Student: An arginine on one of this target's helices meets the binder with both charge and hydrogen bonds. The target is a DUF2493 domain-containing protein from a marine sediment metagenome, and the binder is a 75-residue miniprotein.

Target: MKVIVCGDRHWIGWAAIKRELERLPSDTVIIHGAAKGADTIAGVLGVRMGLEVRVYPAEWEQFGRAAGAIRNKWMLDARPNLVLAFHNDIRRSRGTANMIGIARKKGVEVKLFED

Starting binder: MEEFLKKLSDEEFEVYIKLLALVEKSDDEKDLKYIAEGLRSLIKKTTNKEFKKALNELLDKIYEKIKKKRKKKKQ

A model of the two together, with the target as the first chain:
């Protein structure tokens, strides 16, 4: 199973992320975009749980303001089964909103979690 | 390398996550140096070698952030 984790750059509630990752198969691969907060916590927690972690950093120097959206498309090209988004106000986050939107257009299940 | 994360207690992992978030949030070199000073003190007091490795990883992140900021100031 391949799961994208995204969300708030200020997210620190690792217990919420751990709870959702624990519900997934033991061979789950975590995919994240190297953003601060939810992405980084999911990566560190994934390693701690013994899961494979694949990181897709945005290329800000090359693509400027478009780098986040381009990176999100690259993560979708990996054919994930699920997106987990951890954010309290999705309307204030273009990156997380973009990830959710393009995932839904491709028919990928999205679960949104708030504090 | 990553194996030290598996060997942390929940309490140690909580501290690690909070410090990681603080390092990531901090962009001012003065603040980064303050965090590094605190990390070095904690490393001296900690007897758990796996937690020391985790804290040293955060120190490396701080030094990398400072290095990148100084590089961006180059004309």
């Amino acid at each position: 199973m391949k799961v994208i984790v995204c969300g708030d750059r200020h997210w620190i509630g690792w217990a919420a992320i751990k709870r959702e990752l624990e519900r997934l198969p033991s061979d789950t691969v975590i995919i994240h975009g190297a953003a601060k907060g939810a992405d980084t916590i999911a990566g560190v927690l994934g390693v701690r749980m013994g899961l494979e972690v694949r990181v897709y950093p945005a290329e800000w120097e090359q693509f400027g303001r478009a780098a986040g959206a381009i990176r999100n498309k690259w993560m979708l090209d990996a054919r994930p089964n699920l997106v987990l988004a951890f954010h309290n106000d999705i309307r204030r986050s273009r990156g997380t909103a973009n990830m959710i939107g393009i995932a839904r257009k491709k028919g990928v299940e999205v679960k949104l979690f708030e504090d | 390398m990553e194996e030290f994360l598996k060997k942390l207690s929940d309490e140690e992992f909580e501290v690690y996550i909070k410090l990681l978030a603080l390092v990531e949030k901090s962009d001012d070199e003065k603040d980064l140096k303050y965090i590094a000073e605190g990390l070095r003190s904690l490393i001296k007091k900690t007897t758990n070698k796996e937690f020391k490795k985790a804290l040293n990883e955060l120190l490396d992140k701080i030094y990398e952030k400072i290095k990148k900021k100084r590089k961006k100031k180059k004309q």

Tutor: That arginine is the target's R48. Nearby lie its helical residues W14, T40, I41, V44, L45 and V47, with loops carrying R9, H10, I12 and K36. All structures here are predicted, and each effect comes from comparing modelled interfaces, with nothing measured. Each mutant is compared with the baseline, the best design so far.

Student: The binder's K6, in helix 1, packs against the target's R48. Where does K6->F land relative to the baseline?

Tutor: Far below it, by prediction. The mutant has no reliable placement on the target, so there are no contacts to read. A rigid aromatic ring may be a poor substitute for flexible lysine here.

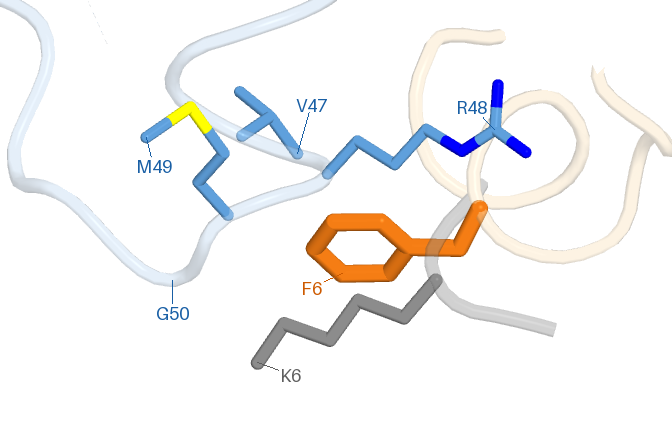
K6->F beside the target's V47, R48, M49 and G50, with the old side chain gray, the new one orange and target residues blue. Only one of the repeated predictions is pictured each time, with dashes for its possible hydrogen bonds; a bond that most other predictions lack is treated as absent in the text.

Student: E2, in the binder's opening loop, rests on the target's V47. Suppose E2->K were present. Would binding be poorer?

Tutor: No, it is predicted to be about as good as before. K2 only grazes V47, and tolerating a charge reversal suggests this position contributes little.

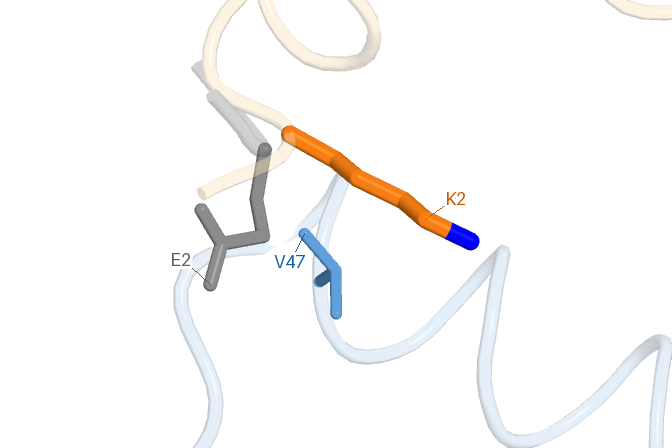
E2->K near the target's V47.

Student: F13, in binder helix 2, sits against the target's W14, V44, L45 and R48. What would you expect F13->L to do to binding strength?

Tutor: Probably weaken it greatly. No trustworthy pose emerges. Leucine is still hydrophobic, but it may lack the breadth to span that patch.

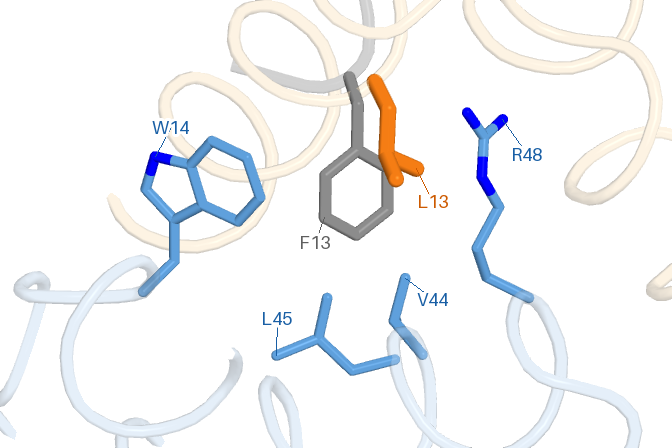
F13->L among the target's W14, V44, L45 and R48.

Student: D10, in the same helix, forms a salt bridge with the target's R48. Does the D10->I mutant hold on more tightly?

Tutor: Seemingly not; its predicted grip loosens sharply, and its position becomes uncertain. Isoleucine cannot pair with arginine's positive charge, which is the likely cause.

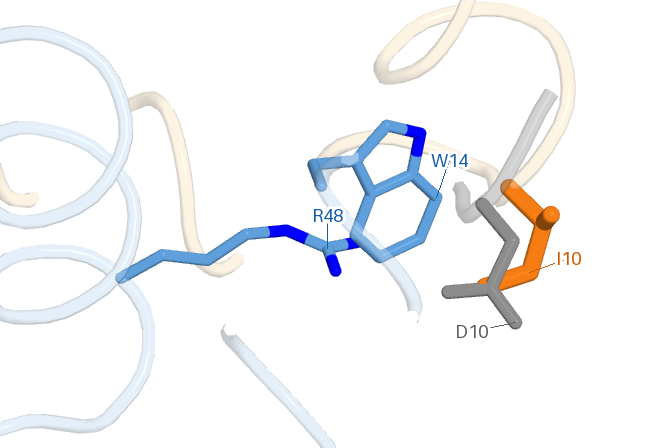
D10->I laid onto the baseline's pose, with the target's W14 and R48.

Student: How would D10->E, at that same salt bridge, change the interaction?

Tutor: It likely wouldn't change it. E10 still pairs with R48. The binder's I17 and A21 gain packing on the target's L45 and I12, while L5 and K6 lose packing on R48, and F13 on W14. The negative charge seems to matter more than the side chain's length.

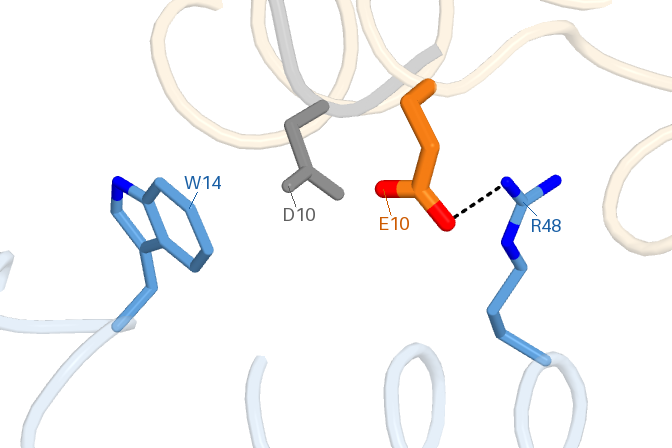
D10->E with the target's W14 and R48.

Student: Back to K6, lying against the target's R48. Where does K6->A land?

Tutor: Below the baseline in the prediction, with no dependable pose. Since a small replacement also suffers, bulk alone cannot explain this position. Lysine's long chain or its charge may be useful.

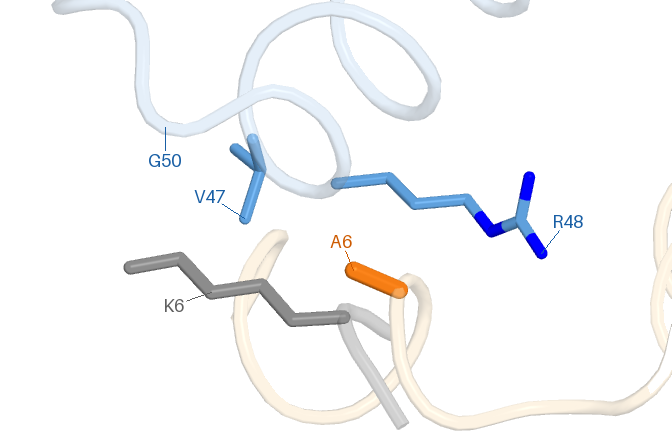
K6->A laid onto the baseline's pose, near the target's V47, R48 and G50.

Student: L5, in helix 1, packs against the target's V44, V47 and R48, and its backbone hydrogen-bonds to R48. Would L5->Q make a poorer binder?

Tutor: Yes, a poorer one is predicted. The complex is too uncertain to read, so the contacts offer no explanation.

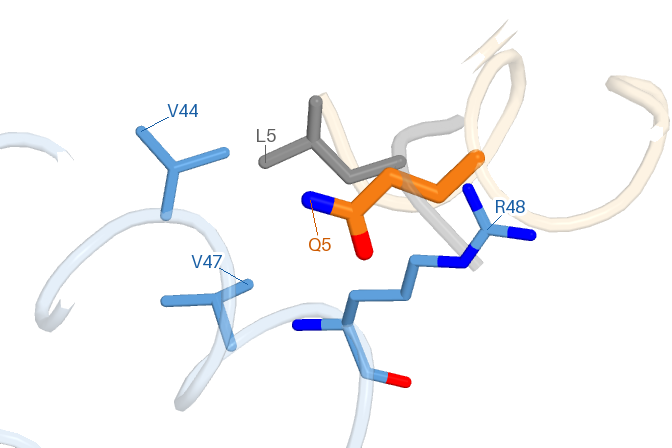
L5->Q beside the target's V44, V47 and R48.

Student: What should F13->Y do to binding, given that ring's place against the target's W14, V44, L45 and R48?

Tutor: Probably weaken it severely, with no credible pose remaining. Tyrosine adds only a hydroxyl, but that group may find neither room nor a partner there. Together with leucine's result, this suggests a need for both the ring's shape and its nonpolar edge.

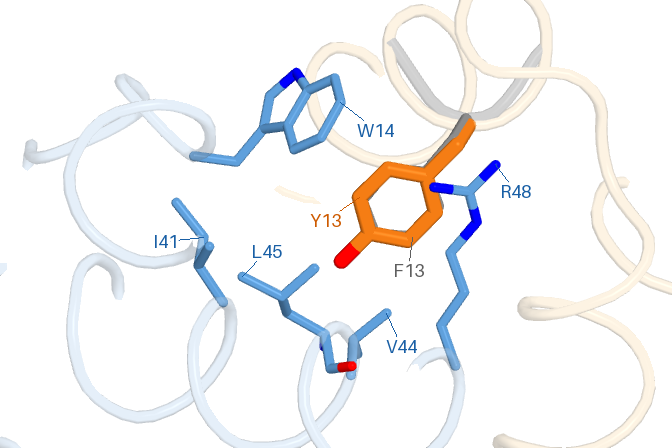
F13->Y laid onto the baseline's pose, among the target's W14, I41, V44, L45 and R48.

Student: L5 again, on the target's V44, V47 and R48. Does the L5->D mutant hold on more tightly?

Tutor: Seemingly not; its modelled grip stays similar. D5 just brushes R48, and the binder's K6, F13 and L20 lose some packing. Meanwhile A21 and K25 settle on the target's I12, and E24 hydrogen-bonds to the backbone of G37. Those gains may offset the losses, though why aspartate is tolerated when glutamine isn't remains unclear.

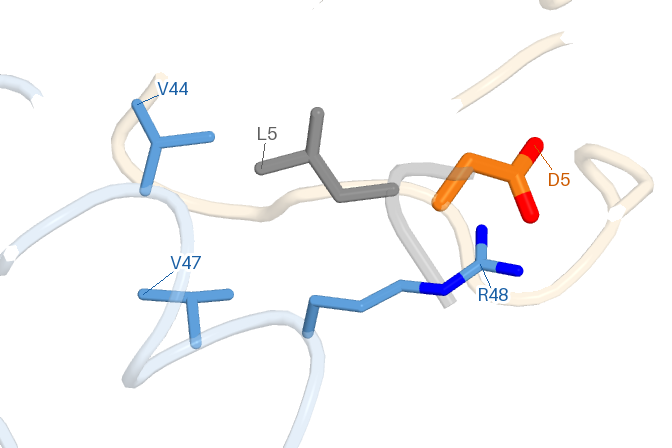
L5->D beside the target's V44, V47 and R48.

Student: L20, in helix 2, touches the target's T40. How would L20->F change the interaction?

Tutor: It is predicted to strengthen it, so this mutant becomes the baseline. F20 covers T40, I41 and V44, and the broader ring plausibly buries more nonpolar surface. The binder's I17 trades I41 for L45, A21 meets I12, and E24 bonds to the backbone of G37, while L5 loses packing on R48 and F13 on W14.

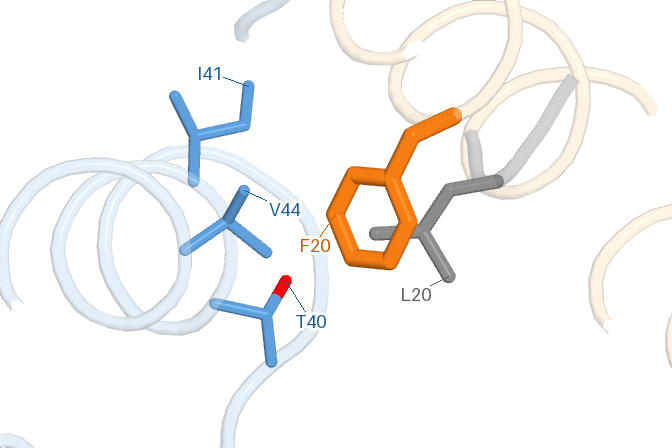
L20->F with the target's T40, I41 and V44.

Student: In this baseline, K25 of helix 2 lies against the target's I12. Where does K25->Q land?

Tutor: Above the baseline, by prediction, and the edit is carried forward with F20. Q25 hydrogen-bonds to the backbone of the target's R9 and to H10, which it also packs against. An amide can both donate and accept hydrogen bonds, which probably suits this loop better than lysine's positive tip.

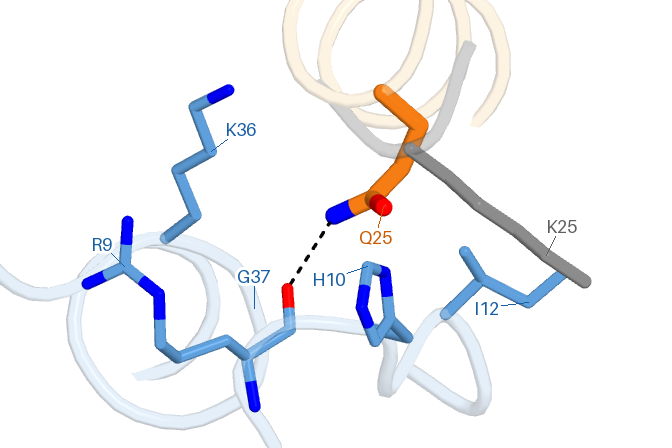
K25->Q near the target's R9, H10, I12, K36 and G37.

Student: L8, in the loop between the binder's first two helices, hydrogen-bonds to the target's R48 through its backbone. Suppose L8->Q were present. Would binding be poorer?

Tutor: Yes, poorer in the prediction. The backbone bond survives and the binder's L5 even gains packing on V44, so the contacts don't account for it. Perhaps leucine helps hold the binder's own turn in shape.

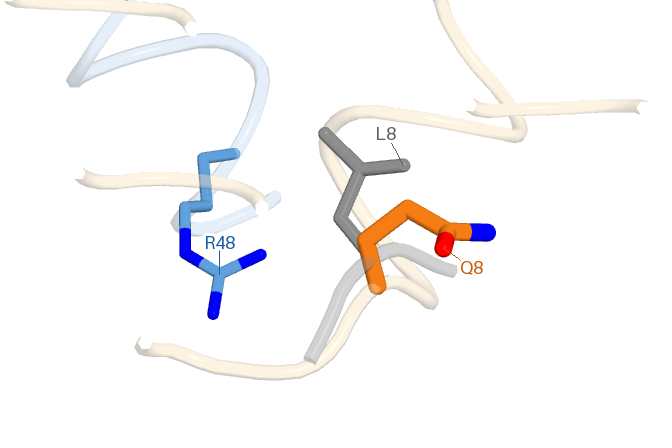
L8->Q beside the target's R48.

Student: K6 now makes only glancing contact with the target's V47, R48 and G50. What do you expect K6->D to do to binding?

Tutor: Probably weaken it. D6 merely skims R48, forming no salt bridge, although L5 picks up V44. Aromatic, small and acidic replacements all fall short, so lysine may contribute something its faint contacts don't reveal.

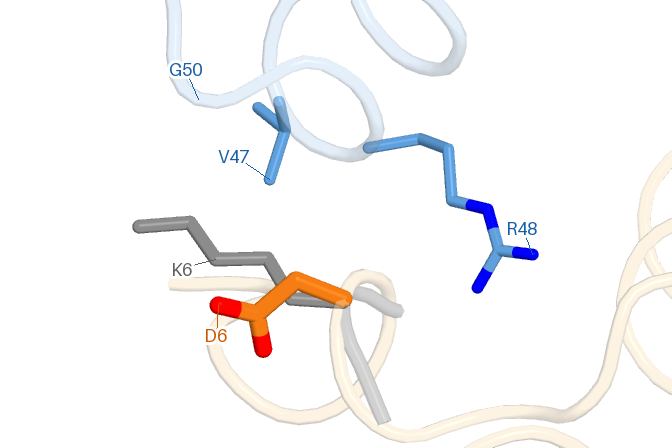
K6->D near the target's V47, R48 and G50.

Student: A21, in helix 2, touches the target's I12. Does the A21->I mutant hold on more tightly?

Tutor: Seemingly yes, in the model, and it becomes the baseline, retaining F20 and Q25. I21 packs against I12, W14 and I41. The larger branched side chain probably fills hydrophobic space that alanine's methyl leaves open.

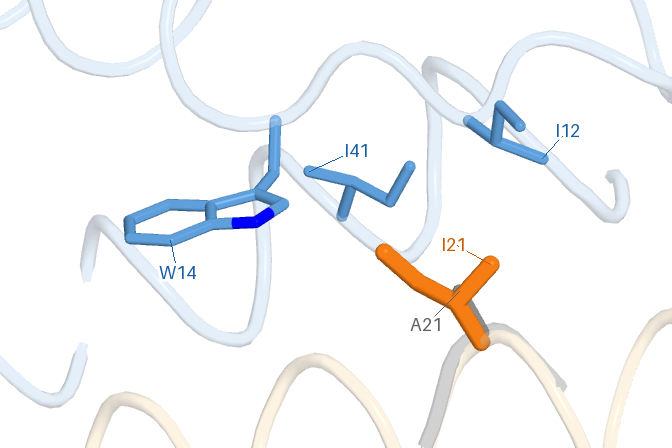
A21->I among the target's I12, W14 and I41.

Student: On this baseline, F13 lies against the target's V44, L45 and R48. How would F13->L change the interaction here?

Tutor: It is predicted to weaken it greatly. This time the pose is readable: L13 keeps R48 but no longer packs on V44 or L45. The binder's I17 also loses V44, while L5 gains it. That supports the idea that leucine cannot cover what the ring does, even with better packing further along the helix.

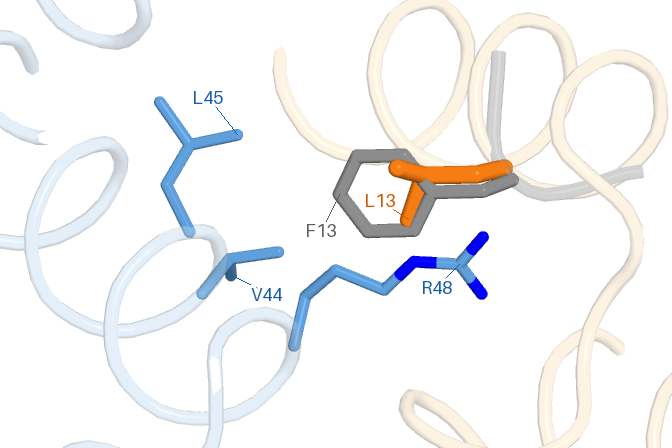
F13->L with the target's V44, L45 and R48.

Student: S9, in the loop just before helix 2, is only lightly in touch with the target's R48. Where does S9->T land?

Tutor: On par, by prediction, so serine stays. T9 is just as marginal, and its extra methyl apparently adds nothing useful.

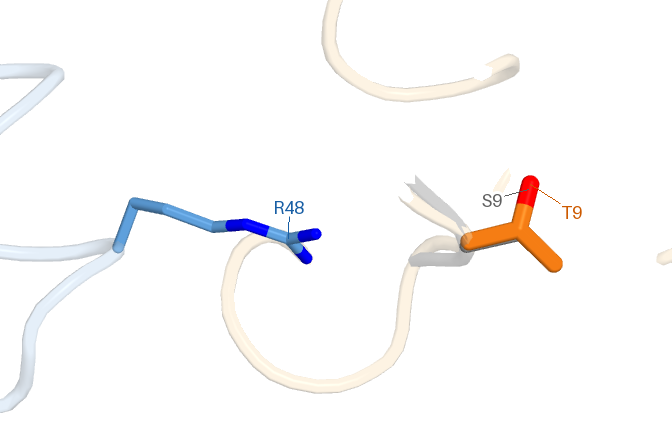
S9->T beside the target's R48.

Student: E2 now only skirts the target's V47. Would E2->K make this baseline a poorer binder?

Tutor: No, it should be about as good as before. K2 grazes V47 too. Elsewhere, the binder's K65 no longer sits close to the like-charged K36 of the target, with no evident benefit. Position 2 again looks peripheral, and E2 stays.

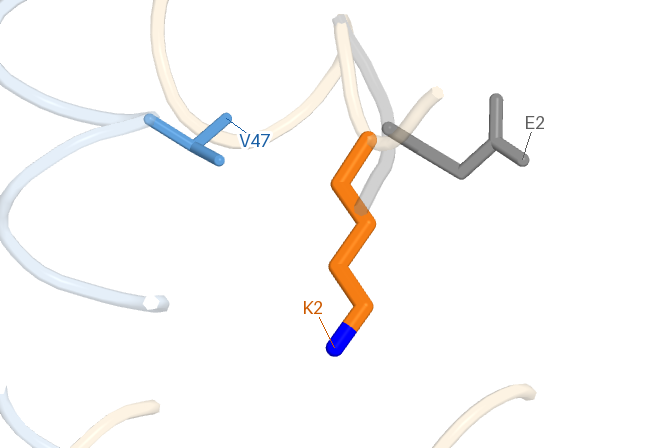
E2->K near the target's V47.

Student: D27, in the loop after helix 2, forms a salt bridge with the target's K36. What would you expect D27->E to do to binding strength?

Tutor: Probably nothing, so aspartate stays. E27 makes the same bridge, and a flexible lysine can presumably accommodate either length of acid.

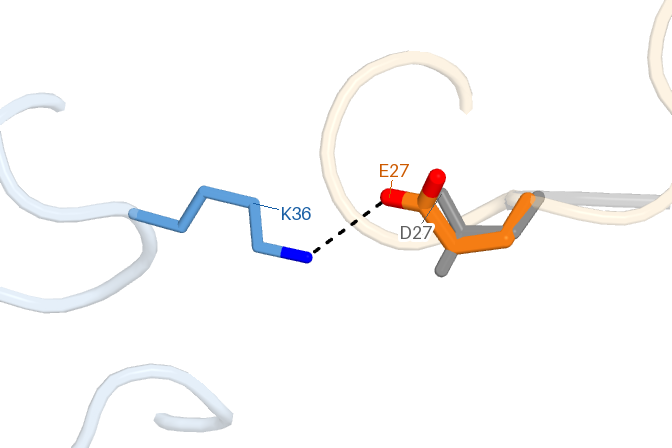
D27->E with the target's K36.

Student: Which design comes out best overall?

Tutor: The one carrying L20->F, K25->Q and A21->I. Its interface is confidently modelled, and it is predicted to bind far better than the starting design.

Final binder: MEEFLKKLSDEEFEVYIKLFILVEQSDDEKDLKYIAEGLRSLIKKTTNKEFKKALNELLDKIYEKIKKKRKKKKQ

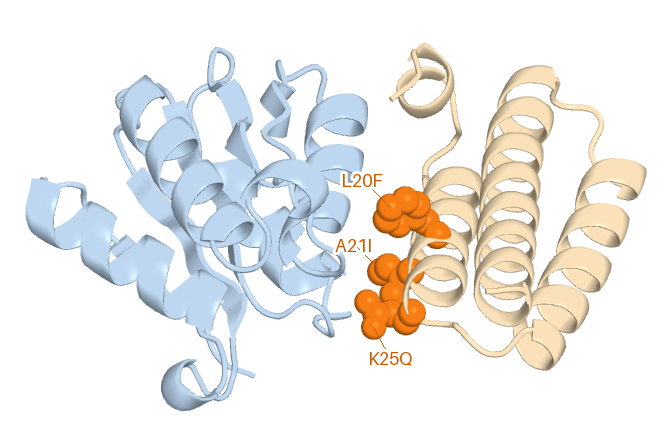
The whole final complex, with the target pale blue, the binder pale orange and the side chains that differ from the start as orange spheres.

Student: So what does this target want from a binder?

Tutor: The predictions favor a helix with a well-filled hydrophobic face and polar contacts at each end. In the middle, they favor phenylalanine at binder position 13, against the target's V44, L45 and R48, another at 20 over T40 and V44, and isoleucine at 21 against I12, W14 and I41. The binder's Y16 and I17 fill out that face, though neither is varied here.

At one end, the target's R48 is best met by an acid at binder position 10, either aspartate or glutamate, along with backbone hydrogen bonds from L5 and L8. At the other, the predictions favor glutamine at 25 for the target's R9 backbone and H10. The binder's E24 bonds to T40 and G37, and either acid at 27 pairs with K36.

They argue against leucine or tyrosine at 13, losing the charge at 10, replacing K6, and glutamine at 5 or 8. Binder positions 2 and 9 tolerate the edits tried, but show no predicted gain from them.